Designing a nanobody against a bacterial DUF4160 domain-containing protein

Target, a bacterial DUF4160 domain-containing protein: MPTFLQVGPYSFIFFSSDQREPAHIHVKRDRKLAKYWLDPITLEKNRGFKEHELNQIAKLITEHQPAILSAWHDYFDP

Starting nanobody, numbered sequentially along the chain: EVQLVESGGGVVQPGGSLRLSCVASRIFSSNAINAWYRQTPGNQRDWLATITYRGSTFYADSVKGRFTVSRDNAKNTVYLQMNSLRPEDTALYYCRDEVKEYWGQGTLVTVSS

Modelled complex:
């Protein structure tokens, strides 16, 4: 699972076993995991994050969205 | 089997600059994601910077503005330019292939007056 960004306690990762899906990103902290679509930025799944943490994560994804999307395509659409 | 070899470490004064290189034994895949980490004794390896094949970059807050990651795909090389070095930057620096999940041997950087 490539980790390509860490901001504070959050790691932003791709699962290498992901099938072809719309561009998305997983965010991990300890045992907590969330999945966000990237276009548009939308929460898909949440396991363990509280609402204020999800708000922080959404802001971070928004801030880095062009680079995350570019990294997604570099990884899955070579 | 791909090998990564870091070089360019050494001793430098606070405020100084140093450029690390990471050479791969094979041509980078077009989906390559490469990163720099560092480690002090007794601690986990700390992530510093990441670069994609096409040159998108990401930095840890602790080094943003001082360190720059870059790559030359024709030379199978990834670089870390380190400016405004501080004693707390003293560490063993590793490059990593994030897709294939393998590490180089590391290159030592010592920042000391």
């Amino acid at each position: 699972m490539p980790t390509f960004l860490q901001v504070g306690p959050y790691s932003f990762i791709f699962f290498s076993s992901d099938q072809r899906e719309p561009a998305h990103i997983h965010v991990k902290r300890d045992r907590k995991l969330a999945k966000y679509w990237l276009d548009p930025i939308t929460l898909e799944k949440n396991r363990g994050f509280k609402e204020h943490e999800l708000n922080q994560i959404a802001k971070l994804i928004t801030e880095h969205q062009p680079a995350i999307l570019s990294a997604w395509h570099d990884y899955f659409d070579p | 089997e791909v090998q990564l070899v870091e070089s360019g470490g050494g001793v430098v004064q606070p405020g100084g600059s140093l450029r690390l290189s990471c050479v791969a034994s094979r041509i980078f895949s077009s989906n390559a994601i490469n990163a720099w980490y560092r480690q002090t004794p007794g601690n986990q390896r700390d992530w510093l910077a990441t670069i994609t094949y096409r040159g998108s970059t990401f930095y840890a807050d602790s080094v943003k503005g001082r360190f720059t990651v870059s790559r030359d795909n024709a030379k199978n090389t990834v670089y870390l330019q380190m400016n405004s070095l501080r004693p707390e930057d003293t560490a063993l620096y590793y490059c990593r292939d994030e897709v294939k999940e393998y590490w180089g041997q590391g290159t030592l950087v010592t920042v000391s007056s």

None of these binders was made or assayed, so every structure and outcome is a computed prediction.

1. R54L, in the binder's CDR2, is predicted to weaken binding relative to the starting design, our first incumbent. A long, positively charged side chain gives way to a shorter hydrophobic one. Neither design can be placed reliably on the target, so contacts cannot explain the result.

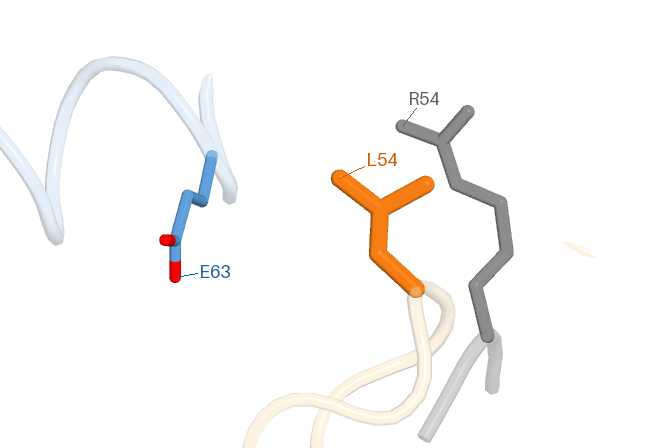
R54L near target E63, with the old binder laid onto the new pose, the old side chain gray, the new one orange and the target blue. Here and below, any dashes link polar atoms that lie close in one sampled model; the text goes by what most predictions agree on, which may be fewer bonds.

2. R54N is inferior to the incumbent by the score. Asparagine also removes the charge but keeps the position polar. The binding mode remains uncertain, and we learn only that neither replacement helps in this background.

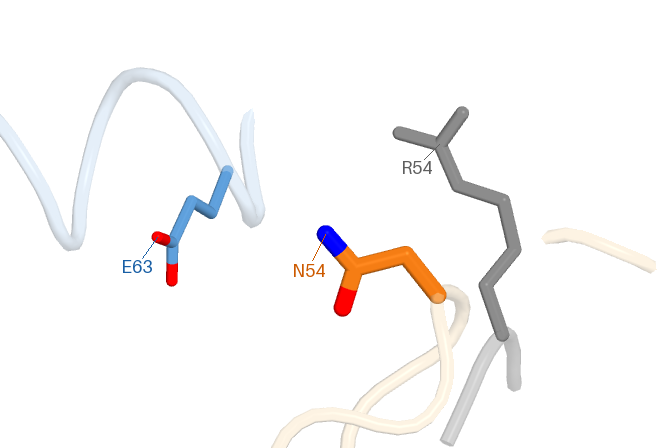
R54N near target E63, with the old binder laid onto the new pose.

3. S56W, also in CDR2, is predicted to bind worse. A small serine becomes a bulky aromatic residue. Tryptophan offers plenty of surface to bury, but no dependable pose emerges to show whether there is room for it.

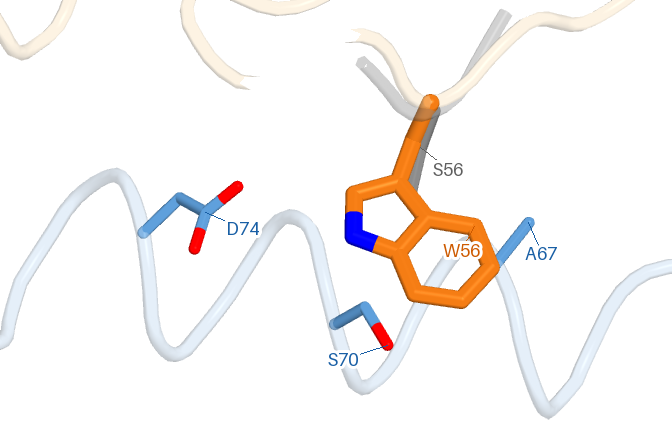
S56W with target A67, S70 and D74.

4. R54S+F58R is predicted to weaken binding. The pair moves a positive charge along CDR2 and removes an aromatic ring. The complex is still unresolved, and the loss cannot be assigned to either edit.

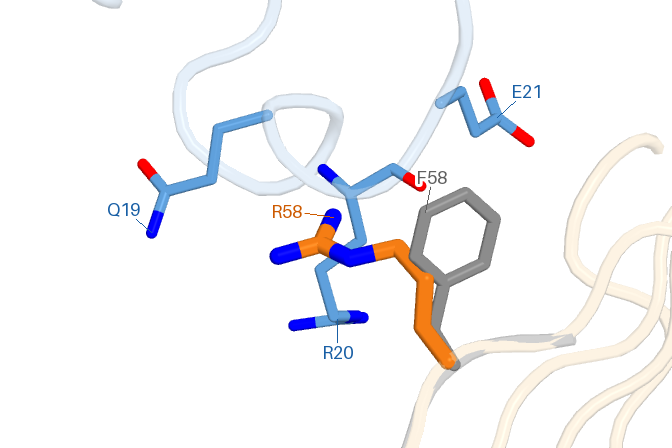
F58R with target Q19, R20 and E21, the old binder overlaid on the new pose.

5. With I33W+E98I, the variant is inferior by the score. CDR1 gains a large ring, while CDR3 trades an acid for a hydrophobic side chain. This added nonpolar surface does not settle the binder into a trustworthy orientation.

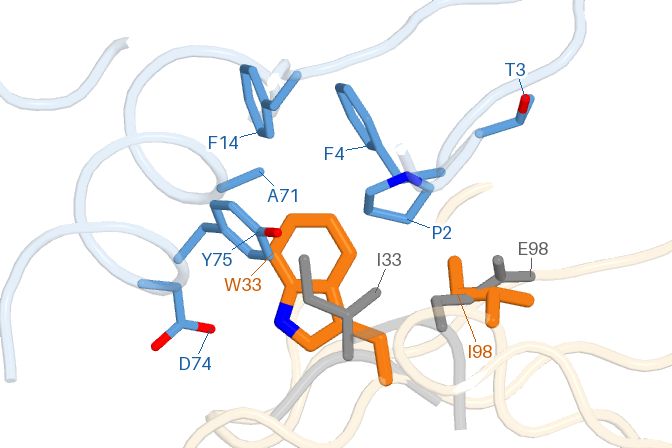
I33W+E98I among target residues including P2, F4, F14 and Y75.

6. N31S is predicted to bind worse than the incumbent. The edit shortens a polar CDR1 side chain, exchanging an amide for a hydroxyl. There are no reliable contacts from which to infer a cause.

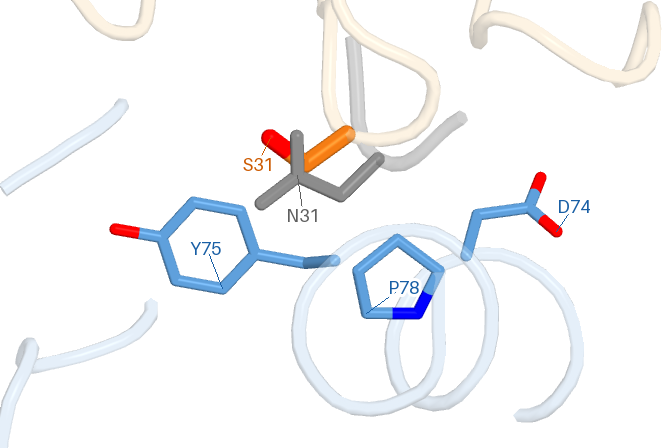
N31S with target D74, Y75 and P78.

7. Y53M+F58Y is inferior by the score. One CDR2 ring becomes a flexible methionine, and another gains a hydroxyl. Placement on the target is again too uncertain to interpret, and the starting design remains the incumbent.

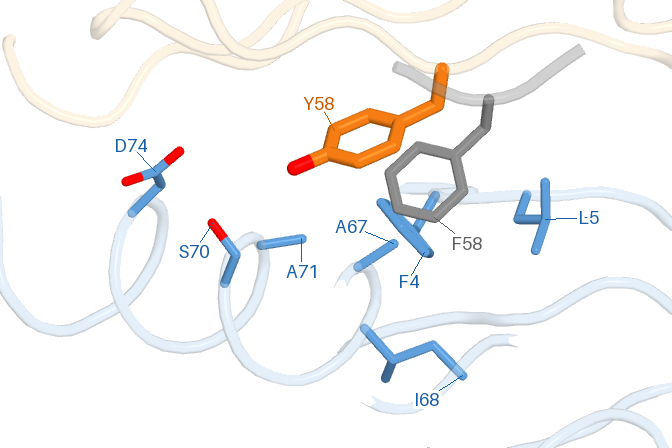
F58Y among target residues including F4, L5, A67 and A71.

8. S56V is predicted to strengthen binding greatly, and this variant becomes the incumbent. Where the serine design has no clear pose, V56 now rests against A67 and S70 on a target helix. A compact, beta-branched side chain plausibly fits against these small residues, whereas serine may offer too little surface and tryptophan too much bulk.

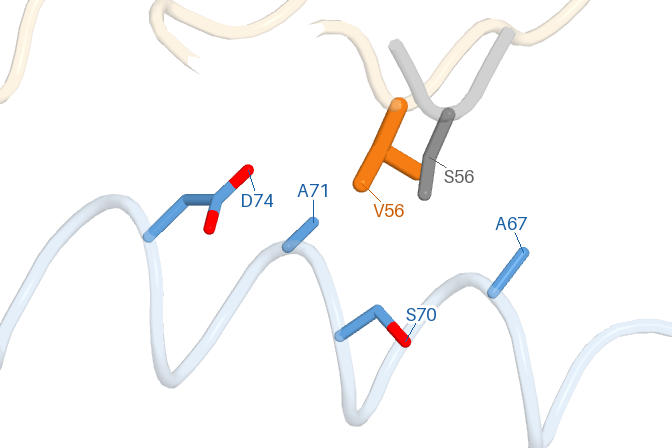
S56V with target A67, S70, A71 and D74.

9. Adding N31R+F58M to the new incumbent is predicted to weaken binding. In CDR1, R31 keeps the asparagine's packing against target Y75 and P78 and adds a hydrogen bond to the Y75 backbone. M58 retains target F4 and L5 but exchanges A67, I68 and A71 for H64, while binder V56 picks up A71. An extra hydrogen bond thus does not guarantee a better design, although this variant cannot tell us which edit carries the cost.

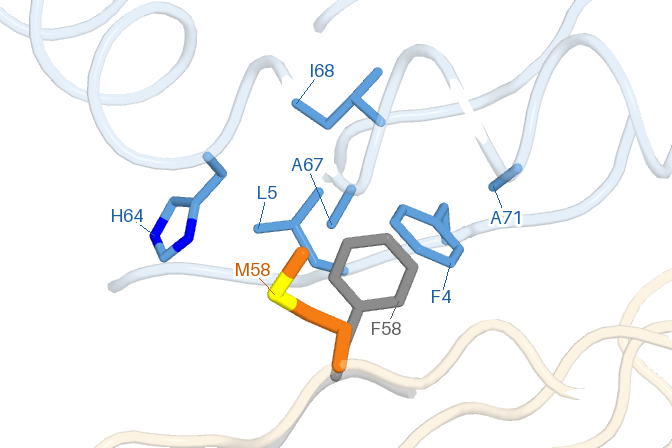
F58M with target F4, L5, H64, A67, I68 and A71.

10. T50V, in CDR2, is predicted to bind far worse. The incumbent's T50 lies against F4, on a target strand, and hydrogen-bonds to its backbone. Valine has nearly the same shape without the hydroxyl, and with it the binder loses its defined pose. That hydrogen bond is therefore probably an important anchor.

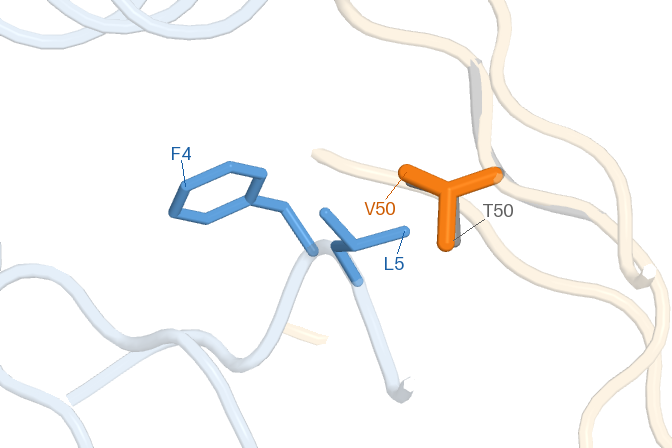
T50V with target F4 and L5, the variant laid onto the earlier design's pose.

11. R54W is far inferior by the score. The incumbent's R54 lies against target D74 and P78, where the helix gives way to the terminal loop, but the tryptophan variant cannot be placed with confidence. A flexible, positive side chain may suit this acidic neighborhood better than a rigid ring, although the modelled contact is packing and no salt bridge is seen.

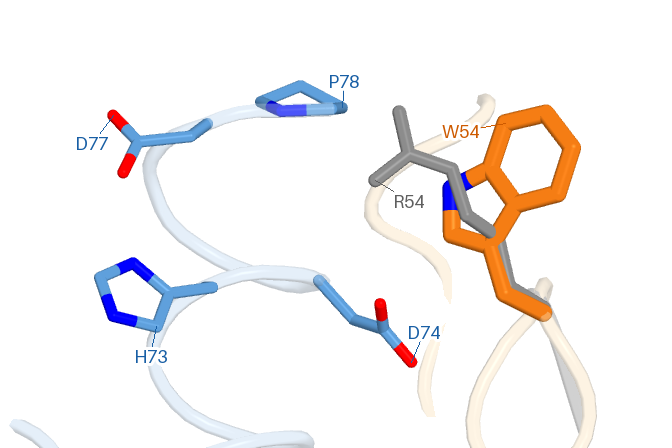
R54W with target H73, D74, D77 and P78.

12. R54Y is predicted to weaken binding sharply. Arginine's contacts with target D74 and P78 again give way to an uncertain pose, even with a smaller, more polar ring. Leucine, asparagine, tryptophan and tyrosine have each lost as single edits, which suggests that arginine's charge or flexible reach matters.

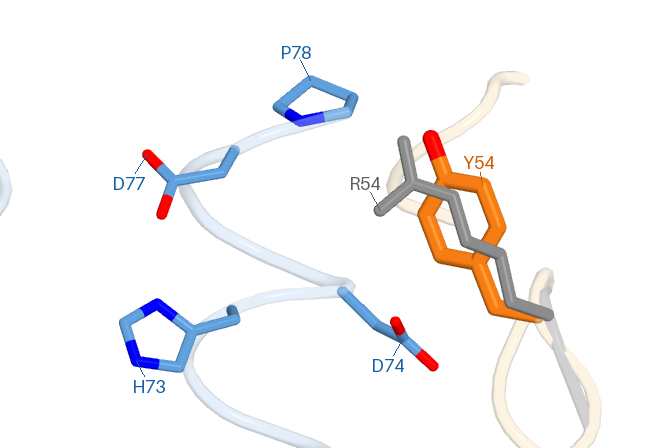
R54Y with target H73, D74, D77 and P78, the variant overlaid on the earlier design's pose.

13. With F58Y alone, the nanobody is predicted to bind far worse. Its F58 occupies a hydrophobic patch formed by target F4, L5, A67, I68 and A71, between strand and helix. Adding just a hydroxyl leaves no reliable pose, perhaps because the patch has neither space nor a hydrogen-bonding partner for it.

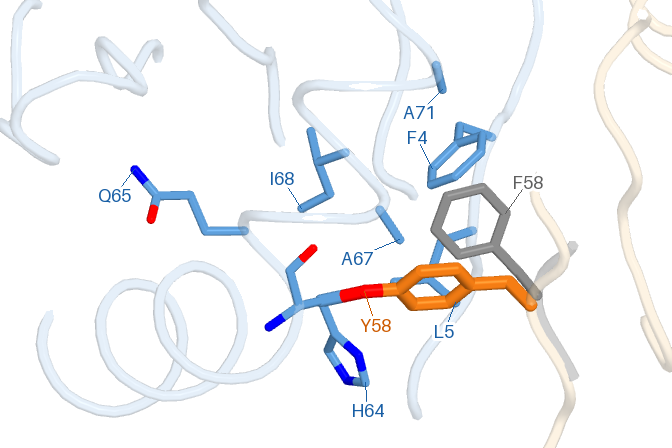
F58Y among target residues including F4, L5, H64, A67 and I68.

14. S30K+F58M is superior by the score, and both edits join S56V in the incumbent. In CDR1, K30 only grazes target D74 and P78, as serine does. M58 again keeps target F4 and L5, gains H64 and gives up A67, I68 and A71. Lysine might complement the target's acidic end from a distance, and methionine keeps position 58 nonpolar, but the contacts do not clearly explain the gain. Since F58M also appears in the losing variant 9, its partner edit matters, and its own contribution is unknown.

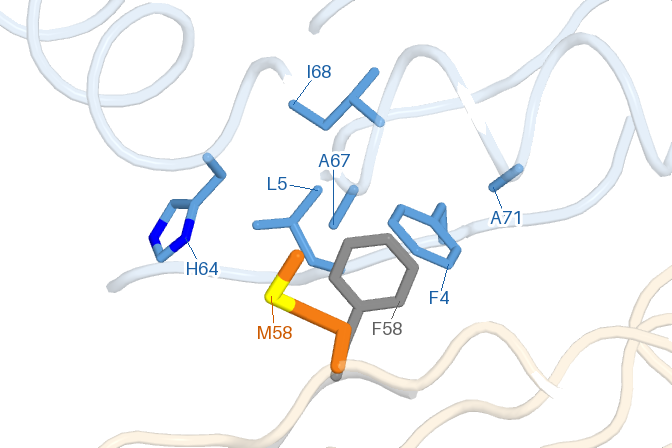
F58M with target F4, L5, H64, A67, I68 and A71.

15. I33L+E98T is far inferior to the incumbent by the score. Before the edits, I33 in CDR1 nestles against target P2, F14 and Y75, and E98 in CDR3 also touches P2. Afterwards the binder has no dependable placement. Leucine's different branching may spoil a close fit, or threonine may be too short to replace glutamate, and the two effects cannot be separated.

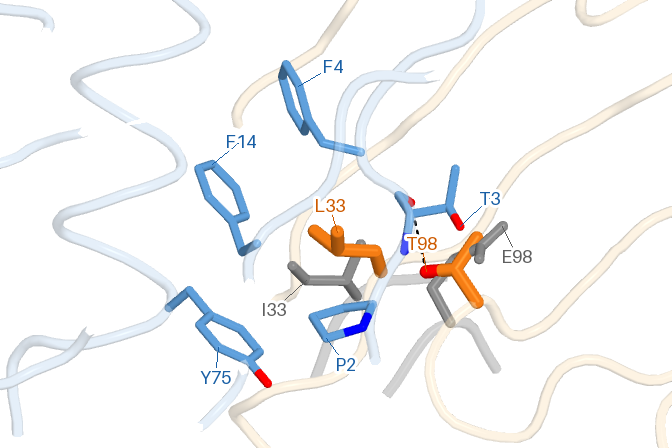
I33L+E98T with target P2, T3, F4, F14 and Y75.

16. V56T is predicted to strengthen binding and is kept. In the incumbent, V56 touches target F4, A67, S70 and A71. Threonine preserves the packing against F4, A67 and A71 while forming hydrogen bonds to S70 and D74. Serine also has a hydroxyl yet gives no clear pose in the starting design, so the likely advantage is a hydroxyl combined with a beta-branched shape.

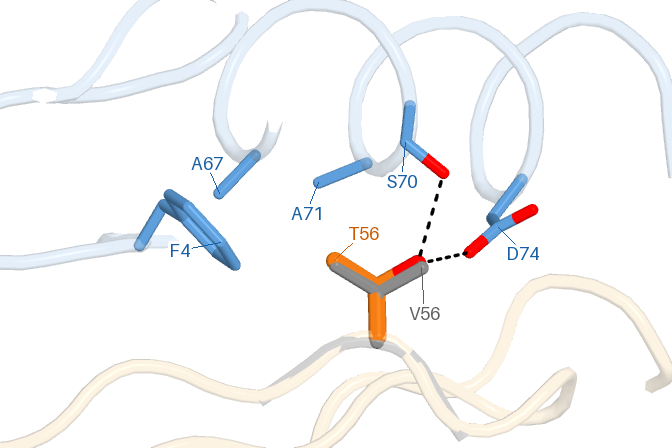
V56T with target F4, A67, S70, A71 and D74.

The best design overall is variant 16, which carries S30K+S56T+F58M. It has a confidently modelled interface and is predicted to bind far better than the start.

Final sequence: EVQLVESGGGVVQPGGSLRLSCVASRIFSKNAINAWYRQTPGNQRDWLATITYRGTTMYADSVKGRFTVSRDNAKNTVYLQMNSLRPEDTALYYCRDEVKEYWGQGTLVTVSS

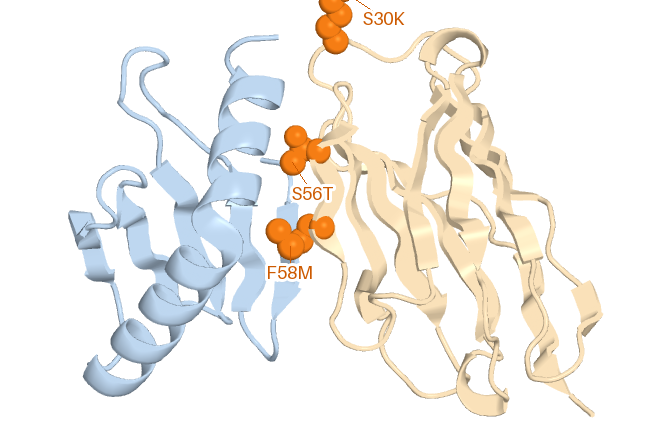
The final complex, with the target pale blue, the binder pale orange and the side chains changed by S30K+S56T+F58M as orange spheres.

Against this target, the predictions favor a binder whose CDR2 spans the strand around target F4 and the helix face from H64 to D74. Binder position 56 does best with a small, beta-branched side chain, ideally threonine, which can both pack and hydrogen-bond. Position 50 favors threonine for its bond to the F4 backbone, and position 54 favors arginine beside target D74. Position 58 accepts nonpolar phenylalanine or, alongside K30, methionine. Binder T52, which is never varied, adds packing against target A71 and D74 and a hydrogen bond to D74.

Around this core, binder N31 meets target Y75 and P78, and binder I33 meets P2, F14 and Y75. In CDR3, E98 and V99 cover target P2, with V99 also reaching Y75, while framework W47 lies against target L5 and Q6. These residues are reasonable to keep, though the evidence for each is limited.

The predictions disfavor aromatic rings at binder position 54, tryptophan at 56, tyrosine at 58, valine at 50 and both paired replacements tried at 33 and 98. Above all, they reward careful placement of hydroxyls: keep one at 50 and at 56, where the target offers polar partners, and avoid one at 58, where its surface is largely hydrophobic.